# Substitutions in a minibinder against Treponema pallidum single-stranded DNA-binding protein

Target, SSB domain: VNHVVLVGRLTRDAELKYTSAGGALCRFSVAINRRRKSGDDWVEEVNFFDIVLWGRQGEVISQYLIKGKQVAVEGELRQSRWEQEGQSRSKVEISATNVQLLG

Starting 64-residue binder: ESRRRRRIRRRARFLERVFRAADRERRRAAEGGEGDDDEIAFFDEDALATARRTYDRLRRRLAQ

Structure prediction before any mutation:
């Protein structure tokens, strides 16, 4: 099973790009701040997740995906691998199946 | 049924799934975080509160 649910906020404005085939690709990063207790203190933890949203939804909502915007994201983890000059490269992103604007 | 109302319902149903996922994550954390490999979830509490307010607004619009 490959299912991810995130609720957080954008770290910067989303980027909208188009492939050579004309498909829309919206990319953004979501920050999730949590507080947890460590000993007698509270510690703030921040996690960052890279999101890719393909197609019509990405094209339509990208204008609203600005820094600080709160969103809910549902999707799947995807890993891309390739070789560059004899070296293996990889990247993990969340391929969104649904993104909802909050507020 | 209008396209607007269908969109509102779809958004509300999505947020219901989000809240269920958040509840599952809280239960897992309370039990020590063992044994759940069906779903990966991370929730910012401030953003989750905004999601609840958003959901309440959507439900009110559907009741009109």
């Amino acid at each position: 099973v490959n299912h991810v649910v995130l609720v957080g906020r954008l770290t910067r404005d989303a980027e909208l790009k188009y492939t050579s085939a004309g498909g829309a690709l919206c990319r953004f990063s979501v920050a999730i701040n949590r507080r947890r207790k460590s000993g007698d203190d509270w510690v703030e933890e921040v996690n960052f997740f890279d999101i890719v949203l393909w197609g019509r939804q990405g094209e339509v909502i990208s204008q609203y995906l600005i820094k600080g915007k709160q969103v809910a994201v549902e999707g799947e983890l995807r890993q891309s691998r390739w070789e560059q000059e004899g070296q293996s490269r990889s990247k993990v992103e969340i391929s969104a199946t649904n993104v909802q604007l909050l507020g | 049924e209008s396209r607007r109302r269908r969109r509102i319902r779809r958004r509300a149903r999505f947020l219901e799934r989000v809240f269920r996922a958040a509840d599952r994550e809280r239960r897992r954390a309370a039990e020590g975080g063992e044994g759940d490999d069906d779903e990966i979830a991370f929730f910012d509490e401030d953003a989750l509160a905004t999601a609840r307010r958003t959901y309440d607004r959507l439900r009110r619009r559907l009741a009109q």

The binder's single strand paired with target His3, Val5 and Val7. Its first helix lay across target Ala72, Glu74, Asn98 and Gln100, and its second ran past Gln70, Leu102 and Gly103. All structures and effects on binding were computed, not measured. Each mutant was made from the best design so far, the baseline, and its substitutions were kept only where stated.

## The strand and second helix

I40V+D44S+T54Q was predicted to bind more tightly and became the baseline. Binder Val40 preserved the strand pairing. Ser44 kept its hydrogen bonds to the backbone of target Val7 and Asn33, while the salt bridge to target Arg9 passed to binder Asp46. In the second helix, Thr54 had reached only target Gly103, whereas the longer Gln54 also bonded to Gln100 and the Leu101 backbone and lay against Leu102. That reach may have helped, although no substitution was tested alone.

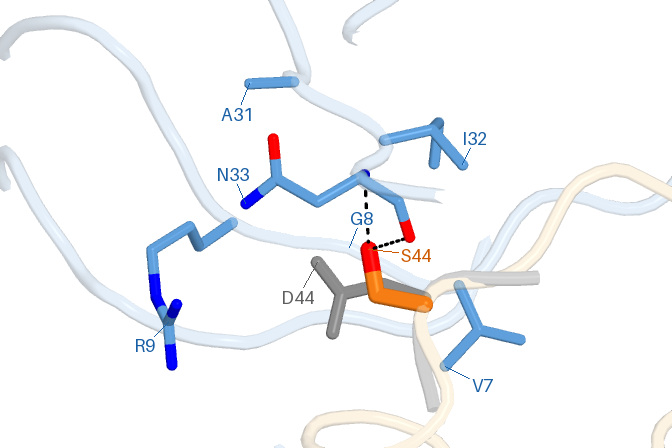
D44S near target Val7, Arg9 and Asn33, with the old side chain gray, the new one orange and target residues blue. In every panel, a dashed line is a polar contact in that particular model; the discussion ignores those that don't recur across predictions.

With L48E+R57H, predicted binding deteriorated sharply. These second-helix residues had only grazed target Val7 and Gly103, respectively, and neither replacement held a contact. The binder shifted, and its Phe42 lost backbone pairing with target Val5 and Val7. Replacing leucine with a charge may have disturbed the binder's own packing.

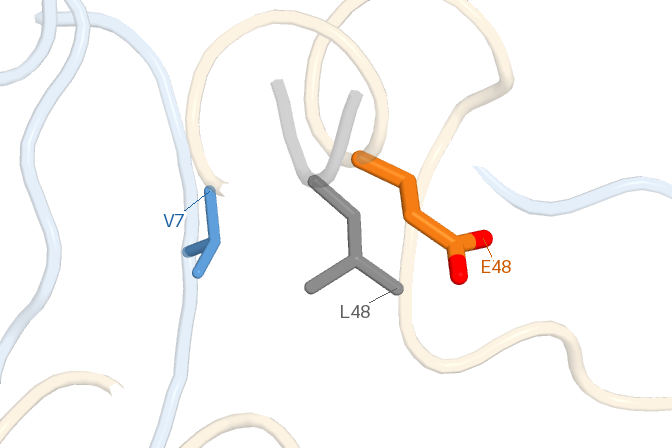
L48E beside target Val7.

Modeling suggested that A51S+L58H greatly loosened binding, leaving no reliable placement for the binder. Its Ala51 had rested on target Leu102, and its Leu58 had skimmed Gln100. A hydroxyl may be poorly suited to the nonpolar Leu102 contact, but the two effects could not be separated.

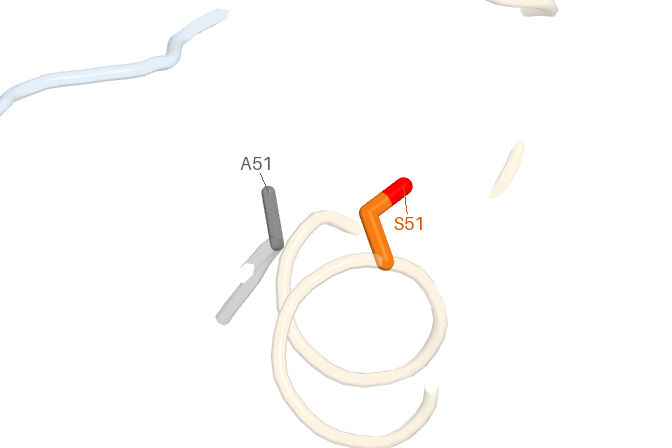
A51S, with the old binder superimposed on the new pose and no target residue close enough to draw.

## The first helix, loop and strand

The F14W+S44N mutant was expected to bind far less avidly than the baseline. Binder Trp14 covered much the same patch as phenylalanine, losing target Val99 but hydrogen bonding to Glu74. Asn44 added contacts with target Ala31 and Ile32. Elsewhere, binder Ala21 and Thr50 lost packing against target Val5 and Gln70, so the larger side chains may have gained local contacts at the expense of overall fit.

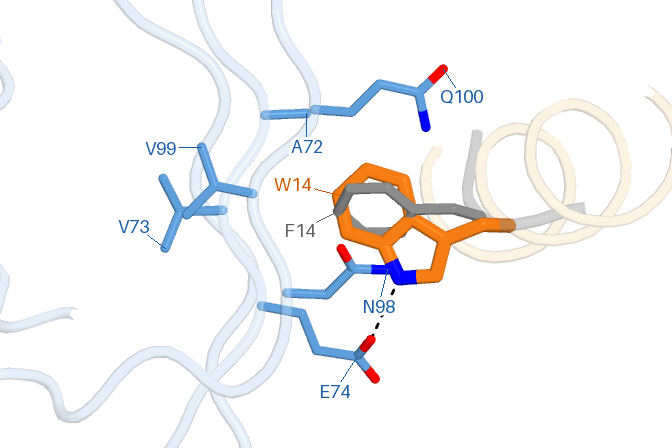
F14W among target Ala72, Glu74, Asn98 and Gln100.

R11Q+D37P+L48V was a large predicted setback. Binder Gln11 still lay against target Gln100 but lacked the earlier hydrogen bond, loop position 37 remained free of steady contacts, and Val48 brushed target Val7 as leucine had. Binder Val18 and Ala21 both left target Val5. The small changes at the substituted sites did not explain so large a loss.

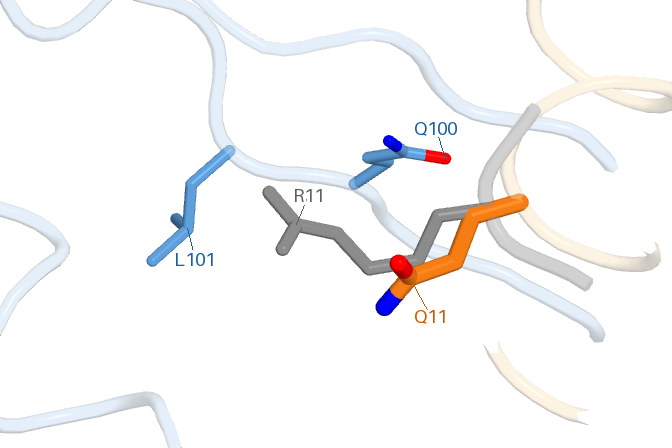
R11Q beside target Gln100 and Leu101.

S44F+T50S was predicted to bind more loosely. Binder Phe44 lost serine's bonds to target Val7 and Asn33. Ser50 kept the hydrogen bond to target Gln70 but, lacking threonine's methyl group, no longer packed against Gln70 or Leu102. The binder moved, and its strand pairing at Phe42 broke.

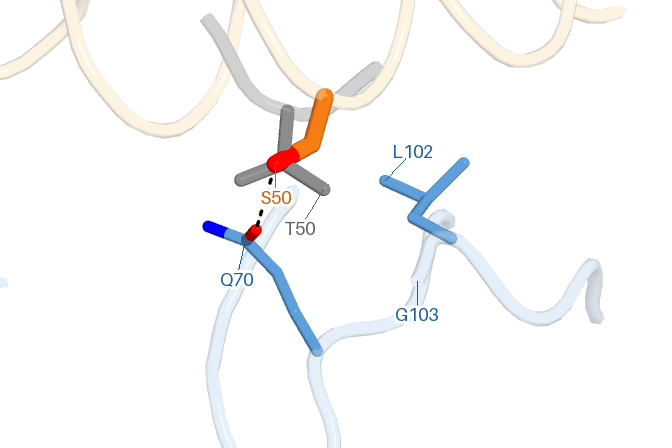
T50S near target Gln70, Leu102 and Gly103.

For D36E+S44D, computed binding deteriorated greatly. Binder loop residue Glu36 made only glancing contact with target Lys37 and Gly39. Asp44 failed to hold serine's hydrogen bonds, and binder Phe42 came unpaired from target Val5. A carboxylate may fit less comfortably than a small hydroxyl so near the target backbone.

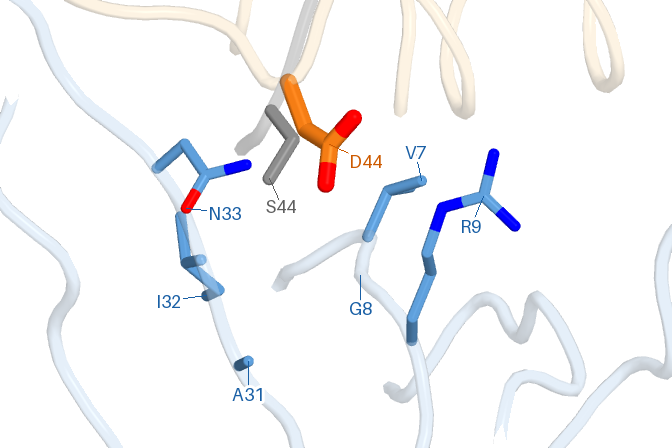
S44D near target Val7, Arg9 and Asn33.

The modeled complex indicated that R11E+F42A+F43E loosened binding severely. Binder Phe42 had nestled among target Val4, Ile32 and Phe49; in the shifted pose, Ala42 met Arg35 instead and lost its strand pairing. Glu43 exchanged packing on target Val7 for a salt bridge to Arg9 and contact with Asn33, while Glu11 retained the contacts with target Gln100. Removing the aromatic rings plausibly cost more than the new charge pair returned.

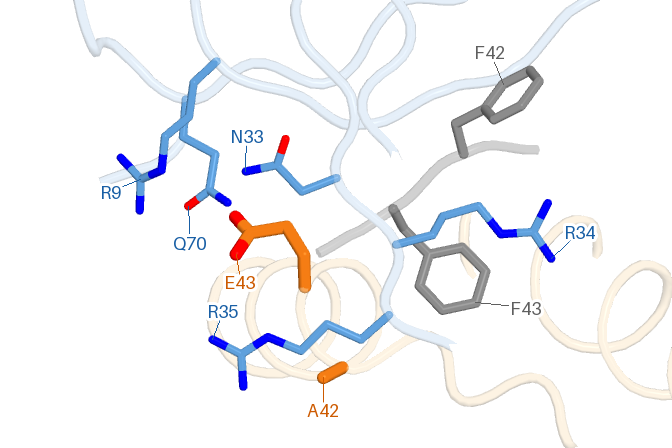
F42A+F43E near target Arg9, Asn33 and Arg35, with the old binder superimposed on the new pose.

The S44D+D46E+Q54T mutant was expected to bind much less avidly. Binder Asp44 lost the bond to target Asn33, and Glu46, despite keeping the charge, lost the salt bridge to target Arg9. Thr54 again reached only target Gly103. Polar contacts thus thinned at both ends of the second helix, a plausible source of the decline.

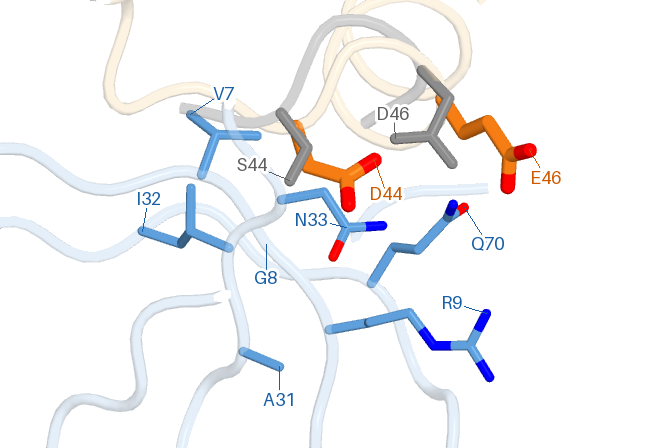
S44D+D46E near target Arg9, Asn33 and Gln70.

R11Q+D37P was a predicted improvement and became the baseline. Binder Gln11 kept its packing on target Gln100 without the hydrogen bond, and Glu39 regained a bond to target His3. Pro37 had no lasting contact but may have stiffened the loop before the strand. The earlier R11Q+D37P+L48V mutant differed only by L48V, which identified that substitution as harmful in this background, perhaps because valine is shorter and less suited to a helix.

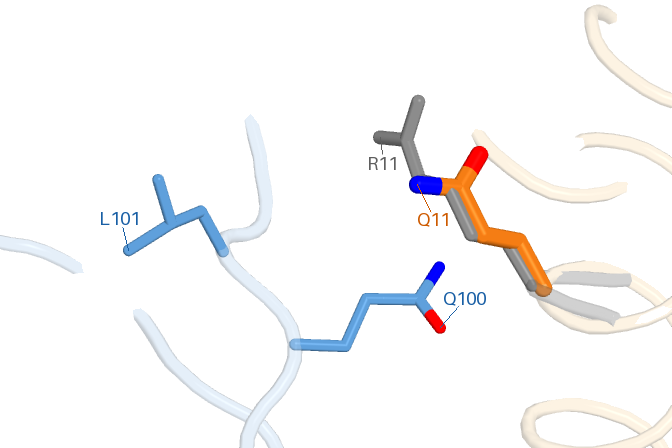
R11Q beside target Gln100 and Leu101.

## The periphery

R4E+R26K+E34G was predicted to bind far more loosely. None of these binder positions had steadily engaged the target, and afterward only Gly34 grazed target Lys37. Binder Glu39 left target His3, while Pro37 and Val40 met target Arg36 and Arg34. Glycine may have let the loop rearrange, although the contacts established no cause.

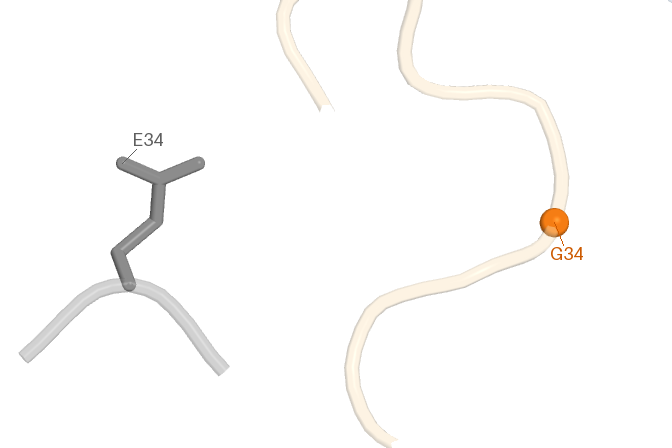
E34G, with the old binder superimposed on the new pose and no target residue close enough to draw.

With R3P+F19L+A29R, predicted binding improved slightly, and all three first-helix substitutions entered the baseline. Positions 3 and 19 had no steady target contact before or after, and Arg29 approached target Arg34, a normally unfavorable meeting of like charges. Binder Val18 gained packing on target Ala72, so the small benefit may have been indirect.

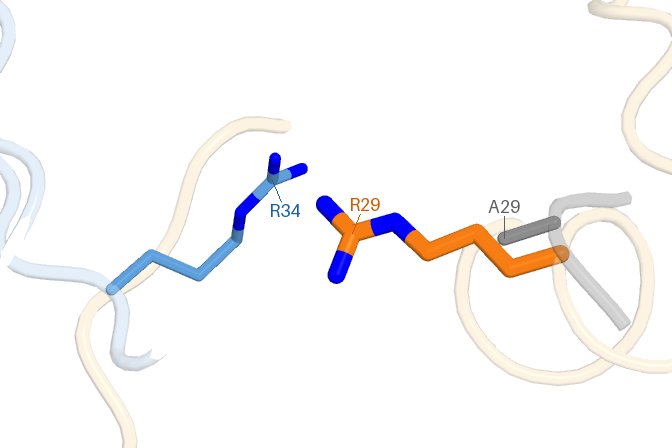
A29R beside target Arg34.

## The helical faces and paired strand

Modeling suggested that L15K+A51W loosened binding drastically, and no dependable complex emerged. Binder Leu15 had lain against target Gln100, and Ala51 against target Leu102. Lysine introduced charge at a packing position and tryptophan may have been too bulky; either could have unseated the helices.

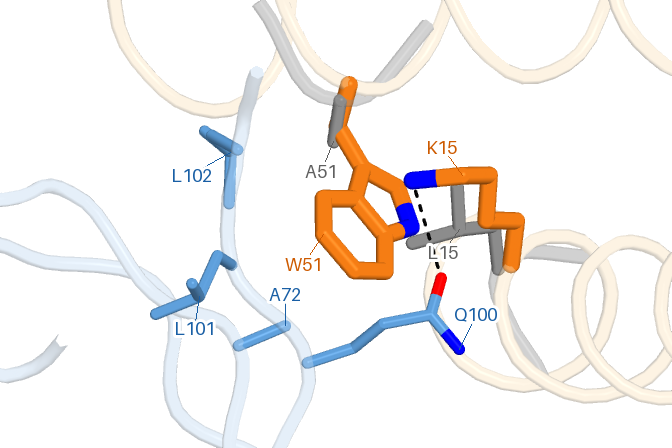
L15K+A51W near target Ala72, Gln100 and Leu102.

The V18F+A47T mutant was expected to bind far less avidly and could not be placed with confidence. Binder Val18 had contacted target Val5 and Ala72, while Ala47 had fitted against target Val7, Gly8 and Gln70. Both substitutions added volume, suggesting that at least one site had little room to spare.

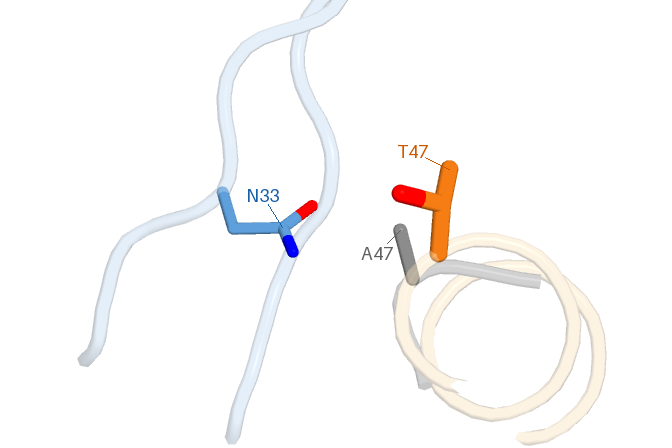
A47T near target Asn33, with the old binder superimposed on the new pose.

Q11E+P37D+S44D was a major computed setback. Binder Glu11 stayed against target Gln100, and Asp37 bonded to the backbone of target Gly39. Asp44 traded serine's hydrogen bonds for a salt bridge to target Arg9 and packing on Ile32, while binder Val40 came unpaired from target His3 and Val5. The added negative charge may have drawn the loop and strand toward the target's nearby arginines.

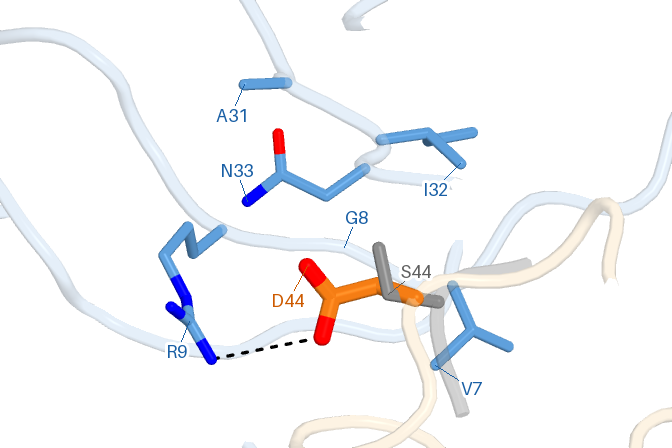
S44D near target Val7, Arg9 and Ile32.

A21L+D46W+Q54F was predicted to bind much more loosely, with no trustworthy binding geometry. The substitutions enlarged the side chain facing target Val5, removed the acidic partner of target Arg9, and eliminated the amide beside the backbone of target Leu101 and Gly103. Crowding and lost polar bonds were both possible causes.

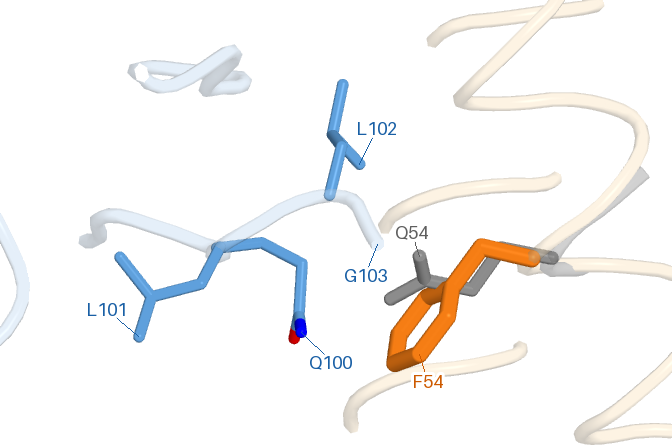
Q54F near target Gln100, Leu101, Leu102 and Gly103.

For D38Y+Q54Y, computed binding deteriorated. Binder position 38, previously in marginal contact, gained backbone pairing with target His3. Tyr54, however, leaned on target Gln100 and gave up glutamine's bonds to Leu101 and Gly103 and its packing on Leu102. The extra pairing apparently did not compensate.

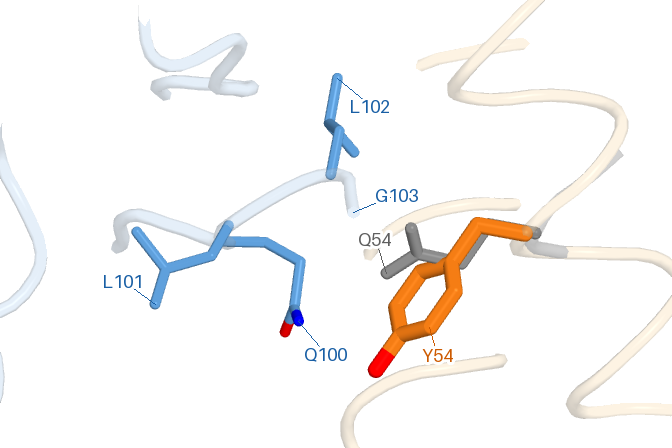
Q54Y near target Gln100, Leu101, Leu102 and Gly103.

The modeled complex suggested that P37W+E39S+F42W left binding essentially unchanged, and the baseline was retained. Binder Trp37, like proline, held no target contact, and Ser39 lost the hydrogen bond to target His3. Trp42 preserved the strand pairing and its packing on target Leu6, Ile32 and Phe49, exchanging Val4 for Arg34 and Asn47. This patch seemed to accept a larger aromatic ring, although opposing effects could have canceled.

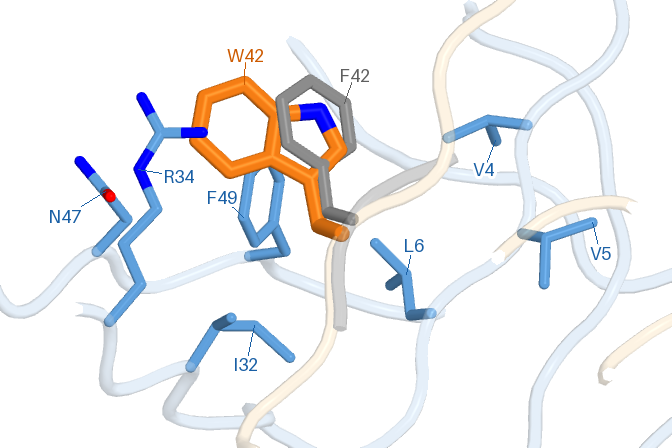
F42W among target Leu6, Ile32, Arg34, Asn47 and Phe49.

## The whole interface

The best design carried R3P+R11Q+F19L+A29R+D37P+I40V+D44S+T54Q. It was predicted to bind far better than the starting binder, through a confidently modeled interface.

Final binder: ESPRRRRIRRQARFLERVLRAADRERRRRAEGGEGDPDEVAFFSEDALATARRQYDRLRRRLAQ

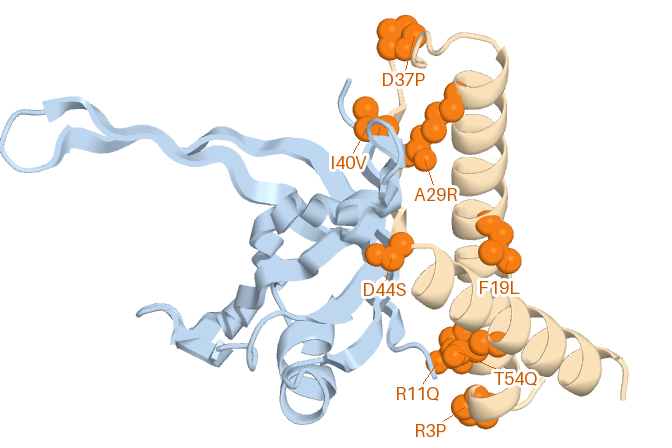
The final complex, with the target pale blue, the binder pale orange and side chains that differ from the start as orange spheres.

The predictions favored a binder strand paired with target His3, Val5 and Val7 through positions 40, 42 and 44, with an aromatic ring at 42 against target Leu6, Ile32 and Phe49 and a small, neutral serine at 44. In the first helix, the favored design placed Phe14 over target Ala72 and its neighbors, Arg17 against target Glu74, and compact Val18 and Ala21 on target Val5. In the second, alanines at 47 and 51 allowed close packing, while Asp46 engaged target Arg9, Thr50 bonded to target Gln70, and Gln54 reached the target's terminal backbone.

The predictions disfavored mutants that enlarged the small packing residues, removed the rings at 42 and 43, or replaced Ser44 or Gln54, although these changes always came with others. They also favored keeping binder Leu48 despite its minimal target contact. New salt bridges were not enough to sustain predicted binding when the strand pairing was lost.